# Fitting a nanobody to an acidic face of coactosin-like protein

A surface rich in aspartate and glutamate is comfortable in water, and any binder that covers it must make up for the water it displaces. That is the problem on this face of coactosin-like protein from the sea urchin Lytechinus variegatus, where acidic side chains mingle with small nonpolar patches across helices, loops and a strand.

Target sequence: MSSVFIDEGAVRDGYENVRNDETPENWVVLKYDGKQIFVYESGINYEDFYAQFGDEEAVYGYVRVETGDEMSRRAKFAMITWVGSNISPLKKARVSTDKAFVKQVWIQFGKEIIADEKSELAYDKIADILERASGAAYGTGK

Starting nanobody: DVQLVESGGGLVQPGGSLRLSCAASESYSRRSRMAWYRQGPGEQRELVAVIFAGGGIDYADSVKGRFTISRDNAKNMVYLLMSNLRPEDTAVYYCNRNARGPWGQGTQVTVSS

Here is the predicted structure of the unmutated complex.
Amino acid sequence: MSSVFIDEGAVRDGYENVRNDETPENWVVLKYDGKQIFVYESGINYEDFYAQFGDEEAVYGYVRVETGDEMSRRAKFAMITWVGSNISPLKKARVSTDKAFVKQVWIQFGKEIIADEKSELAYDKIADILERASGAAYGTGK
Amino acid sequence: DVQLVESGGGLVQPGGSLRLSCAASESYSRRSRMAWYRQGPGEQRELVAVIFAGGGIDYADSVKGRFTISRDNAKNMVYLLMSNLRPEDTAVYYCNRNARGPWGQGTQVTVSS
Repeated sequence: MSSVFIDEGAVRDGYENVRNDETPENWVVLKYDGKQIFVYESGINYEDFYAQFGDEEAVYGYVRVETGDEMSRRAKFAMITWVGSNISPLKKARVSTDKAFVKQVWIQFGKEIIADEKSELAYDKIADILERASGAAYGTGK
Repeated sequence: DVQLVESGGGLVQPGGSLRLSCAASESYSRRSRMAWYRQGPGEQRELVAVIFAGGGIDYADSVKGRFTISRDNAKNMVYLLMSNLRPEDTAVYYCNRNARGPWGQGTQVTVSS
């Protein structure tokens, strides 16, 4: 019947506050409340981000990861589309279509990671994925 | 569009206290991010305190232990309680949902003997 509802302003603010070098946030997550996708939480510490991804939830995450050495340190960004292993098939299908609305606002990232197992979201794994995507995308080979 | 109005500034002696208020023109979610910034004479605007989305809090190192940010959802208000004020805290203080603006008029805090 009705489409998913998203507060673009709040979702954009969350995204921009992660991208901005002068703001302390390293991550933001969106969750569902009925038909609404809303900004659930933001923060600094990766462990608090990692804790957001429960087996019975659908979660959209945006995370800042710094890669490289002291001479070439760079911020890289991943979008996480989390589909908890215990959510219903109907909910999984809804996430598949709804994420387009989030991506209309969250427009820049090195990689989208679609995950249903927390080991896929270990910090080192995300950093490796982002490093490889950056090198392949720009041909720099870092 | 949410309009934000800062108040509560003034002249205070070193060691004194002030409470700044940030009033929103319309209701916003209790989960909304809100932050206080300040700009001293000839200085860049800097973050002082933030309530993240979902309620986590962080402070600039220069104010930790002296300043407290808080929210009163019933009144649609965010506060900055400033204690043990020092001359270097002299600045115009602003509240905002992000770091880009638009910025309000701010409220002047002057710490002087």

Every structure here is computed rather than measured, as is every gain, loss or tie in binding. Each mutant is compared with the template, meaning the best design so far. Numbering runs sequentially along each chain, not by an antibody scheme, and CDR1 to CDR3 are the nanobody's binding loops.

## 1. p.Asp58Glu and p.Asn98Ile

This mutant is predicted to bind far more weakly than the template. In the starting design, CDR2's Asp58 rests against target Ile44, while CDR3's Asn98 only grazes target Asp13 and Asn17. The mutant has no reliable placement, and those modest contacts do not explain so large a loss.

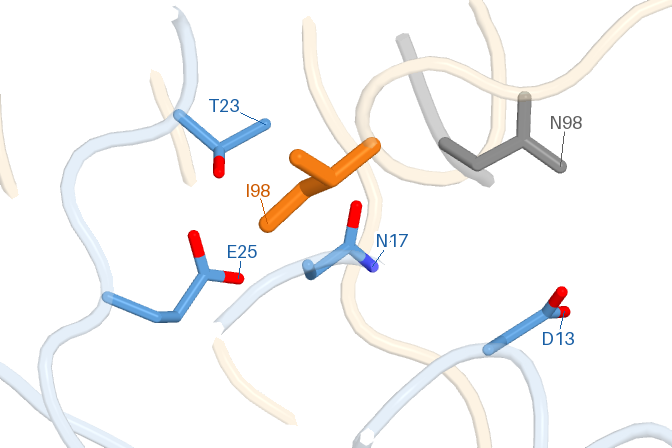
Here p.Asn98Ile is overlaid on the template's pose near target Asp13 and Asn17, with the old side chain gray, the new one orange and target residues blue. Here and below, any dashes link polar atoms that lie close in one sampled model; the text follows the consensus of the predictions, so the two can differ.

## 2. p.Phe52Val and p.Ala53His

Carrying these CDR2 substitutions, the binder is greatly impaired in predicted binding. Phe52 spans target Pro24, Glu25, Ser42, Gly43 and Ile44, whereas valine reaches only Glu25 and Ser42. His53 keeps alanine's backbone hydrogen bonds to target Ser42 and adds contact with Val39, so the missing ring is the likelier cause.

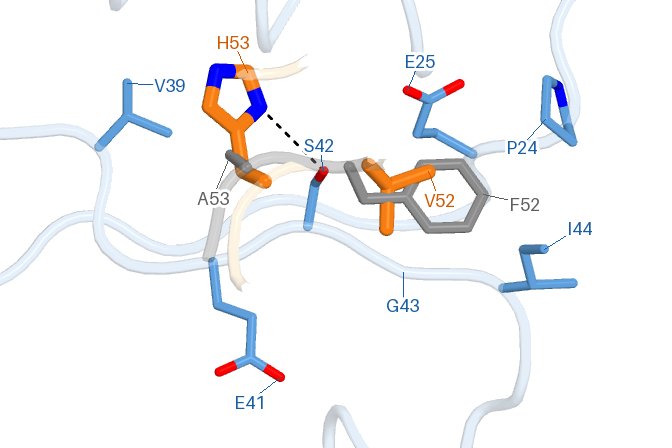
A view of p.Phe52Val and p.Ala53His with target Pro24, Glu25, Val39, Ser42 and Ile44.

## 3. p.Ser32Tyr and p.Gly56Arg

This mutant shows improved predicted binding and becomes the template. Neither original residue touches the target steadily. Now Tyr32 in CDR1 lies against the target's helical Gly9 and Ala10, whose small size leaves room for a ring. Arg56 in CDR2 forms salt bridges with target Glu41 and Asp48, pairing its positive charge with their negative ones. Either substitution could be responsible.

Elsewhere, binder Arg97 and Asn98 gain hydrogen bonds to target Asn17 and Glu16 respectively, while binder Arg31 lets go of target Tyr40.

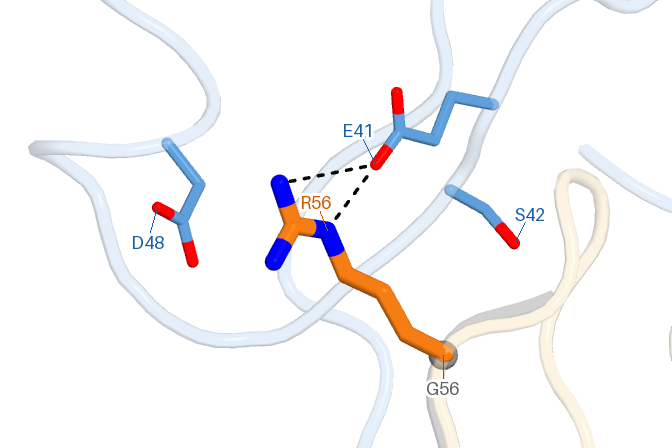
The site of p.Gly56Arg, with target Glu41, Ser42 and Asp48.

## 4. p.Ala53Asn and p.Ala99Gln

Against the template, this mutant is expected to bind more weakly. Asn53 still hydrogen-bonds to target Ser42 but gives up alanine's backbone bonds there and its packing against Glu41. In CDR3, Gln99 reaches target Glu22 and Thr23 while losing a backbone bond to Asn17. The new contacts seem a poor trade for the backbone ones.

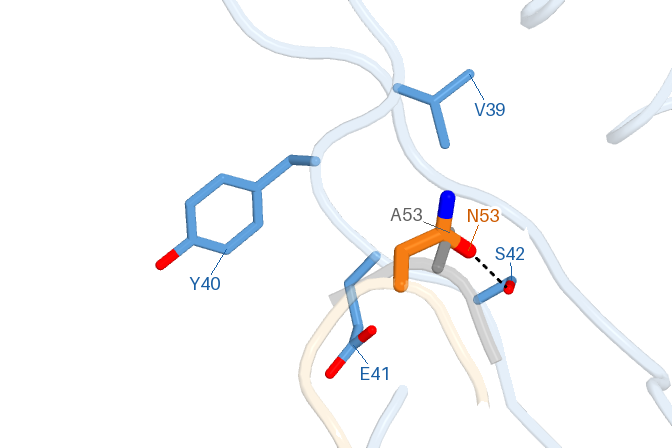
A view of p.Ala53Asn beside the target strand from Val39 to Ser42.

## 5. p.Ala53Tyr and p.Arg97Ala

With this pair, modelled binding is severely impaired. Tyr53 touches target Val39 but lacks the hydrogen bonds to Ser42. In CDR3, Ala97 keeps the backbone bond to target Asn17 but cannot replace arginine's salt bridge with Asp13. Both losses may contribute.

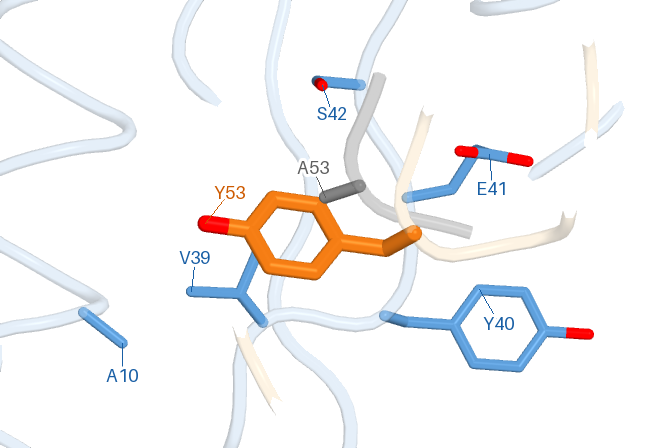
The site of p.Ala53Tyr, with target Ala10 and Val39 to Ser42.

## 6. p.Arg33Val and p.Phe52Ala

This mutant shows sharply reduced predicted binding. In the template, CDR1's Arg33 lies against target Asn17 and forms a salt bridge with Glu25, which binder Phe52 also covers. No dependable complex emerges, plausibly because a charge and a broad ring vanish from the same patch.

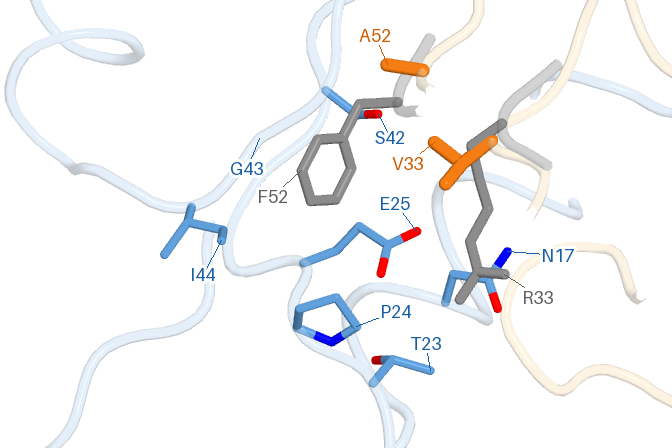
An overlay of p.Arg33Val and p.Phe52Ala on the template's pose, with target Asn17, Glu25 and Ile44.

## 7. p.Asn98Tyr and p.Arg100Pro

Relative to the template, this mutant is computed to bind far more weakly. Binder Asn98 hydrogen-bonds to target Asp13 and Glu16, and binder Arg100 pairs with Glu16's charge. The mutant's position is uncertain, but bulky tyrosine and rigid, uncharged proline could each spoil CDR3's fit to this acidic helix.

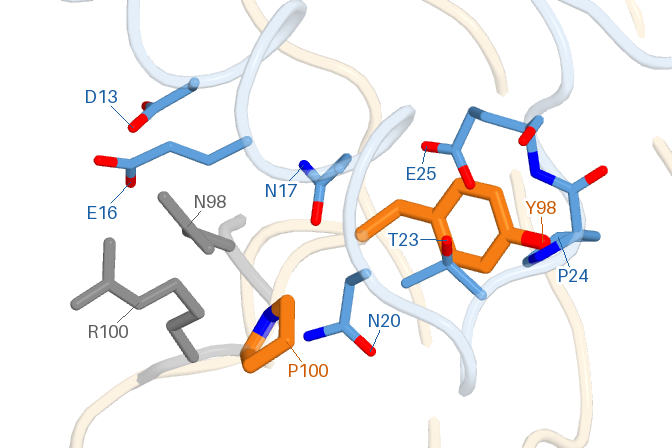
An overlay of p.Asn98Tyr and p.Arg100Pro on the template's pose, with target Asp13, Glu16 and Asn17.

## 8. p.Arg31Gly and p.Phe52Val

Carrying these substitutions, the nanobody loses much of its predicted binding and has no clear docking position. Glycine removes the CDR1 side chain that leans on target Phe38. Valine again replaces the ring covering target Pro24, Glu25 and Ser42 to Ile44, strengthening the suspicion that this ring matters.

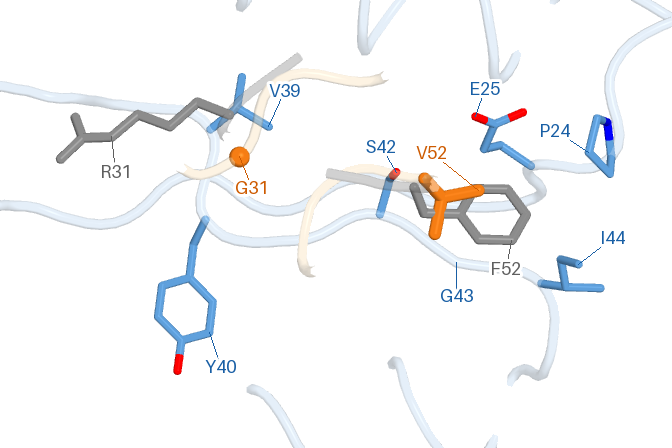
A view of p.Arg31Gly and p.Phe52Val with target Pro24, Glu25, Tyr40 and Ile44.

## 9. p.Phe52Arg and p.Gly54Tyr

This mutant shows greatly reduced computed binding and cannot be placed reliably. Arginine might seem a match for target Glu25, but it probably replaces phenylalanine poorly against Pro24 and Ile44. Tyrosine also adds bulk where binder Gly54 merely brushes target Tyr40 and Glu41, so the cause remains open.

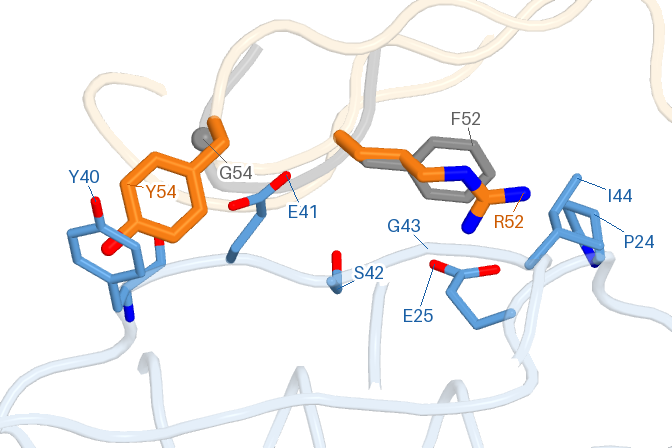
An overlay of p.Phe52Arg and p.Gly54Tyr on the template's pose, with target Glu25, Tyr40, Glu41 and Ile44.

## 10. p.Tyr32Met and p.Arg33Ile

The prediction here is far weaker binding than the template's. CDR1 gives up both its ring against target Gly9 and Ala10 and its charge beside Glu25. There is no trustworthy structure to inspect, but isoleucine has no way to sustain a salt bridge.

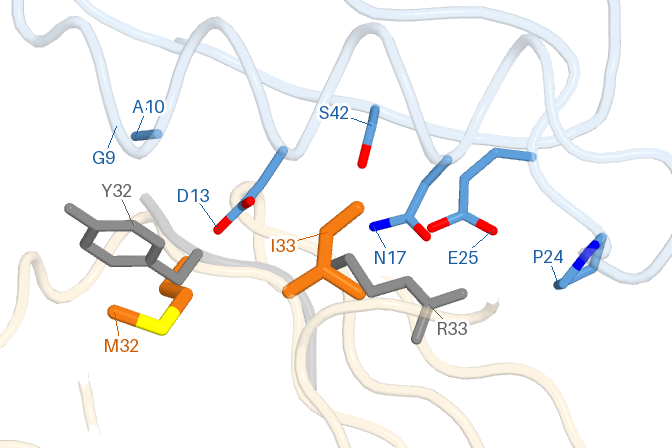
An overlay of p.Tyr32Met and p.Arg33Ile on the template's pose, with target Gly9, Ala10 and Glu25.

## 11. p.Ala53Ile and p.Asp58Tyr

With these substitutions, the binder improves in predicted binding and becomes the template. Ile53 packs against target Val39 and Glu41, and the backbone bonds to Ser42 give way to bonds from binder Ile53 and Gly54 to target Glu41. Tyr58 keeps the contact with target Ile44 and extends to Pro24. Better nonpolar coverage and the removal of a negative charge near an acidic surface may both help, though neither substitution is tested alone.

Neighbours adjust too. Binder Val50 takes over from Phe52 at target Pro24, binder Arg31 leaves target Phe38, and binder Arg56 no longer lies against target Glu41.

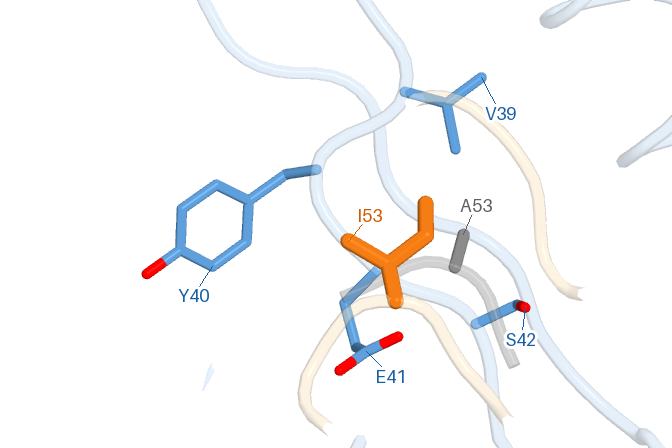
The site of p.Ala53Ile, beside target Val39, Tyr40, Glu41 and Ser42.

## 12. p.Tyr32Glu and p.Arg33Ile

This mutant shows a steep drop in modelled binding, with no settled placement. The template's Tyr32 touches target Ala10, and its Arg33 bonds with target Asn17 and Glu25. Adding an acid while removing a base plausibly turns attraction into repulsion.

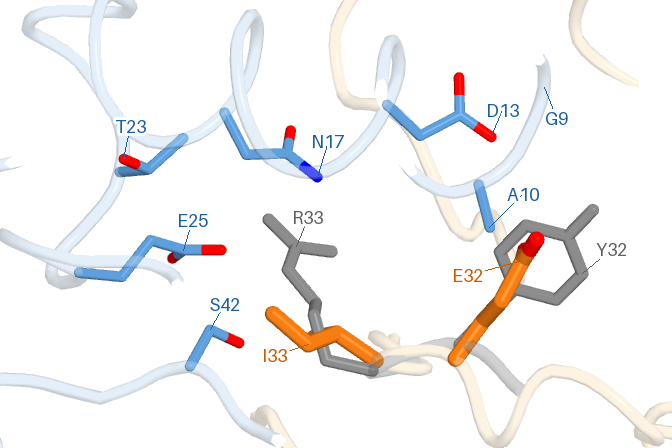
An overlay of p.Tyr32Glu and p.Arg33Ile on the template's pose, with target Ala10, Asp13 and Glu25.

## 13. p.Arg33Thr and p.Gly55Met

Compared with the template, this mutant is expected to bind far more weakly, and its position is unresolved. Threonine is polar but short and uncharged, so it cannot inherit the salt bridge to target Glu25. Binder Gly55 hardly meets target Glu41, though replacing it could reshape CDR2.

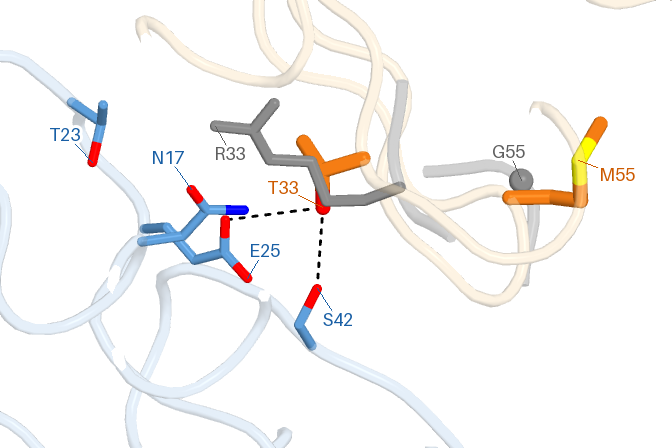
A view of p.Arg33Thr and p.Gly55Met with target Asn17, Thr23, Glu25 and Ser42.

## 14. p.Tyr32Asn and p.Arg33Ile

Bearing this pair, the binder is heavily impaired in predicted binding and finds no convincing fit. Nonpolar, acidic and now neutral polar replacements for its Tyr32 all fare alike alongside Ile33. That hints at the lost bonds to target Asn17 and Glu25, although each mutant also removes the ring from target Ala10.

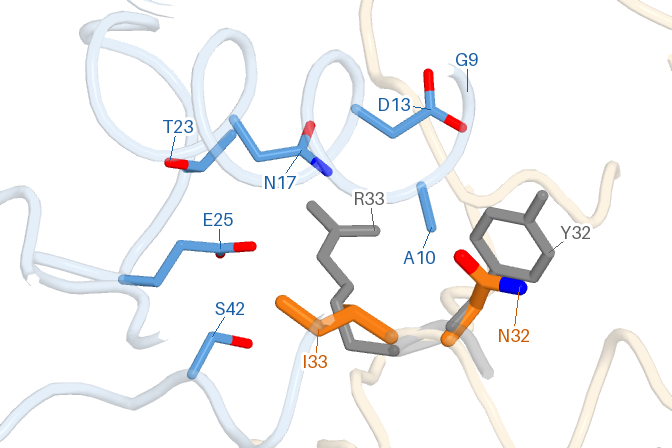
An overlay of p.Tyr32Asn and p.Arg33Ile on the template's pose, with target Ala10, Asn17 and Glu25.

## 15. p.Arg31Asn and p.Val50Ser

This mutant shows much poorer computed binding. In the current template, Arg31 forms a salt bridge with target Asp7, and CDR2's Val50 sits against target Pro24. The mutant's contacts are uncertain, but small polar residues would be expected to weaken both interactions.

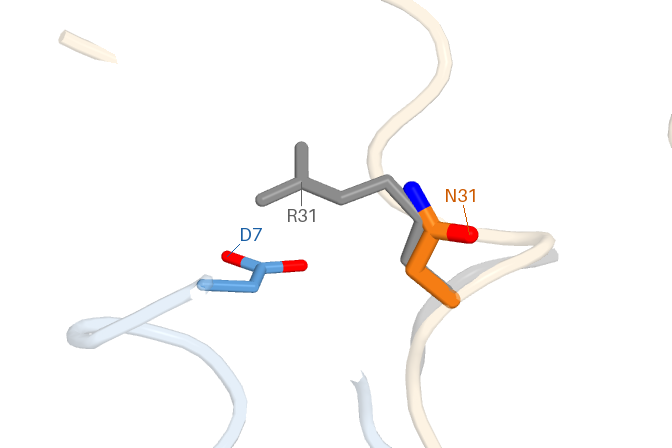
An overlay of p.Arg31Asn on the template's pose, with target Asp7.

## 16. p.Ile53Ala and p.Gly54Gln

This mutant and the template are predicted to bind about equally, so the template stays. Ala53 loses target Val39, while Gln54 lies along target Tyr40 and Glu41 and hydrogen-bonds to Tyr40's backbone. Both positions keep their backbone bonds to Glu41. Binder Tyr32 also gains a hydrogen bond to target Asp7, and binder Arg56 a salt bridge to target Glu41. These gains may offset the loss, or isoleucine may simply contribute little.

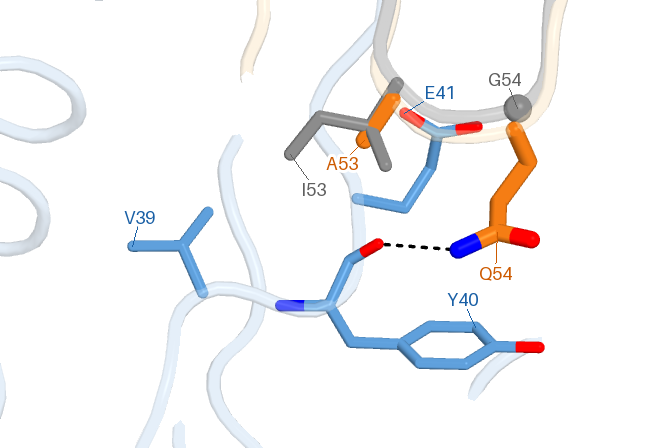
A view of p.Ile53Ala and p.Gly54Gln with target Val39, Tyr40 and Glu41.

## What this target wants

The best design is mutant 11, which carries p.Ser32Tyr, p.Ala53Ile, p.Gly56Arg and p.Asp58Tyr. Its interface is confidently modelled, and it is predicted to bind far better than the starting nanobody.

Final sequence: DVQLVESGGGLVQPGGSLRLSCAASESYSRRYRMAWYRQGPGEQRELVAVIFIGGRIYYADSVKGRFTISRDNAKNMVYLLMSNLRPEDTAVYYCNRNARGPWGQGTQVTVSS

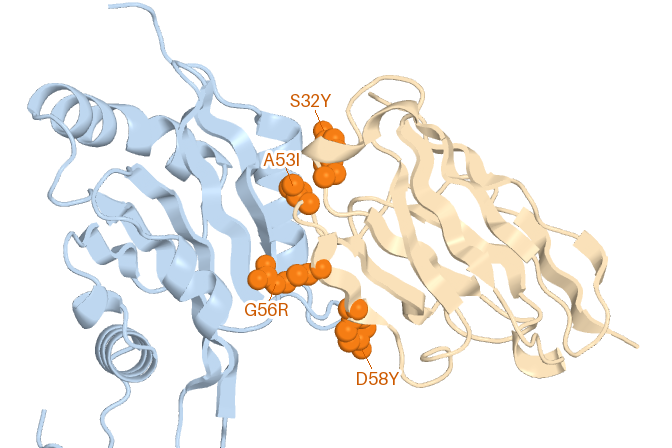
The final complex, with the target pale blue, the binder pale orange and side chains that differ from the start as orange spheres.

The predictions favor positive charges spread across the acidic face. Binder arginines 31, 33, 56, 97 and 100 pair with target Asp7, Glu25, Asp48, Asp13 and Glu16 respectively, while binder Asn98 supplies hydrogen bonds to the helix.

They also favor aromatic rings at binder positions 32, 52 and 58, with nonpolar Leu47 and Val50 against target Pro24. Binder position 53 accepts alanine or isoleucine, with its backbone bonded to the target strand, whereas mutants bearing histidine, asparagine or tyrosine there fare worse.

Because the substitutions come in pairs, each residue's role is an inference. Still, the predictions argue against stripping charge from CDR1 or CDR3, and most consistently against replacing the binder's Arg33 or Phe52.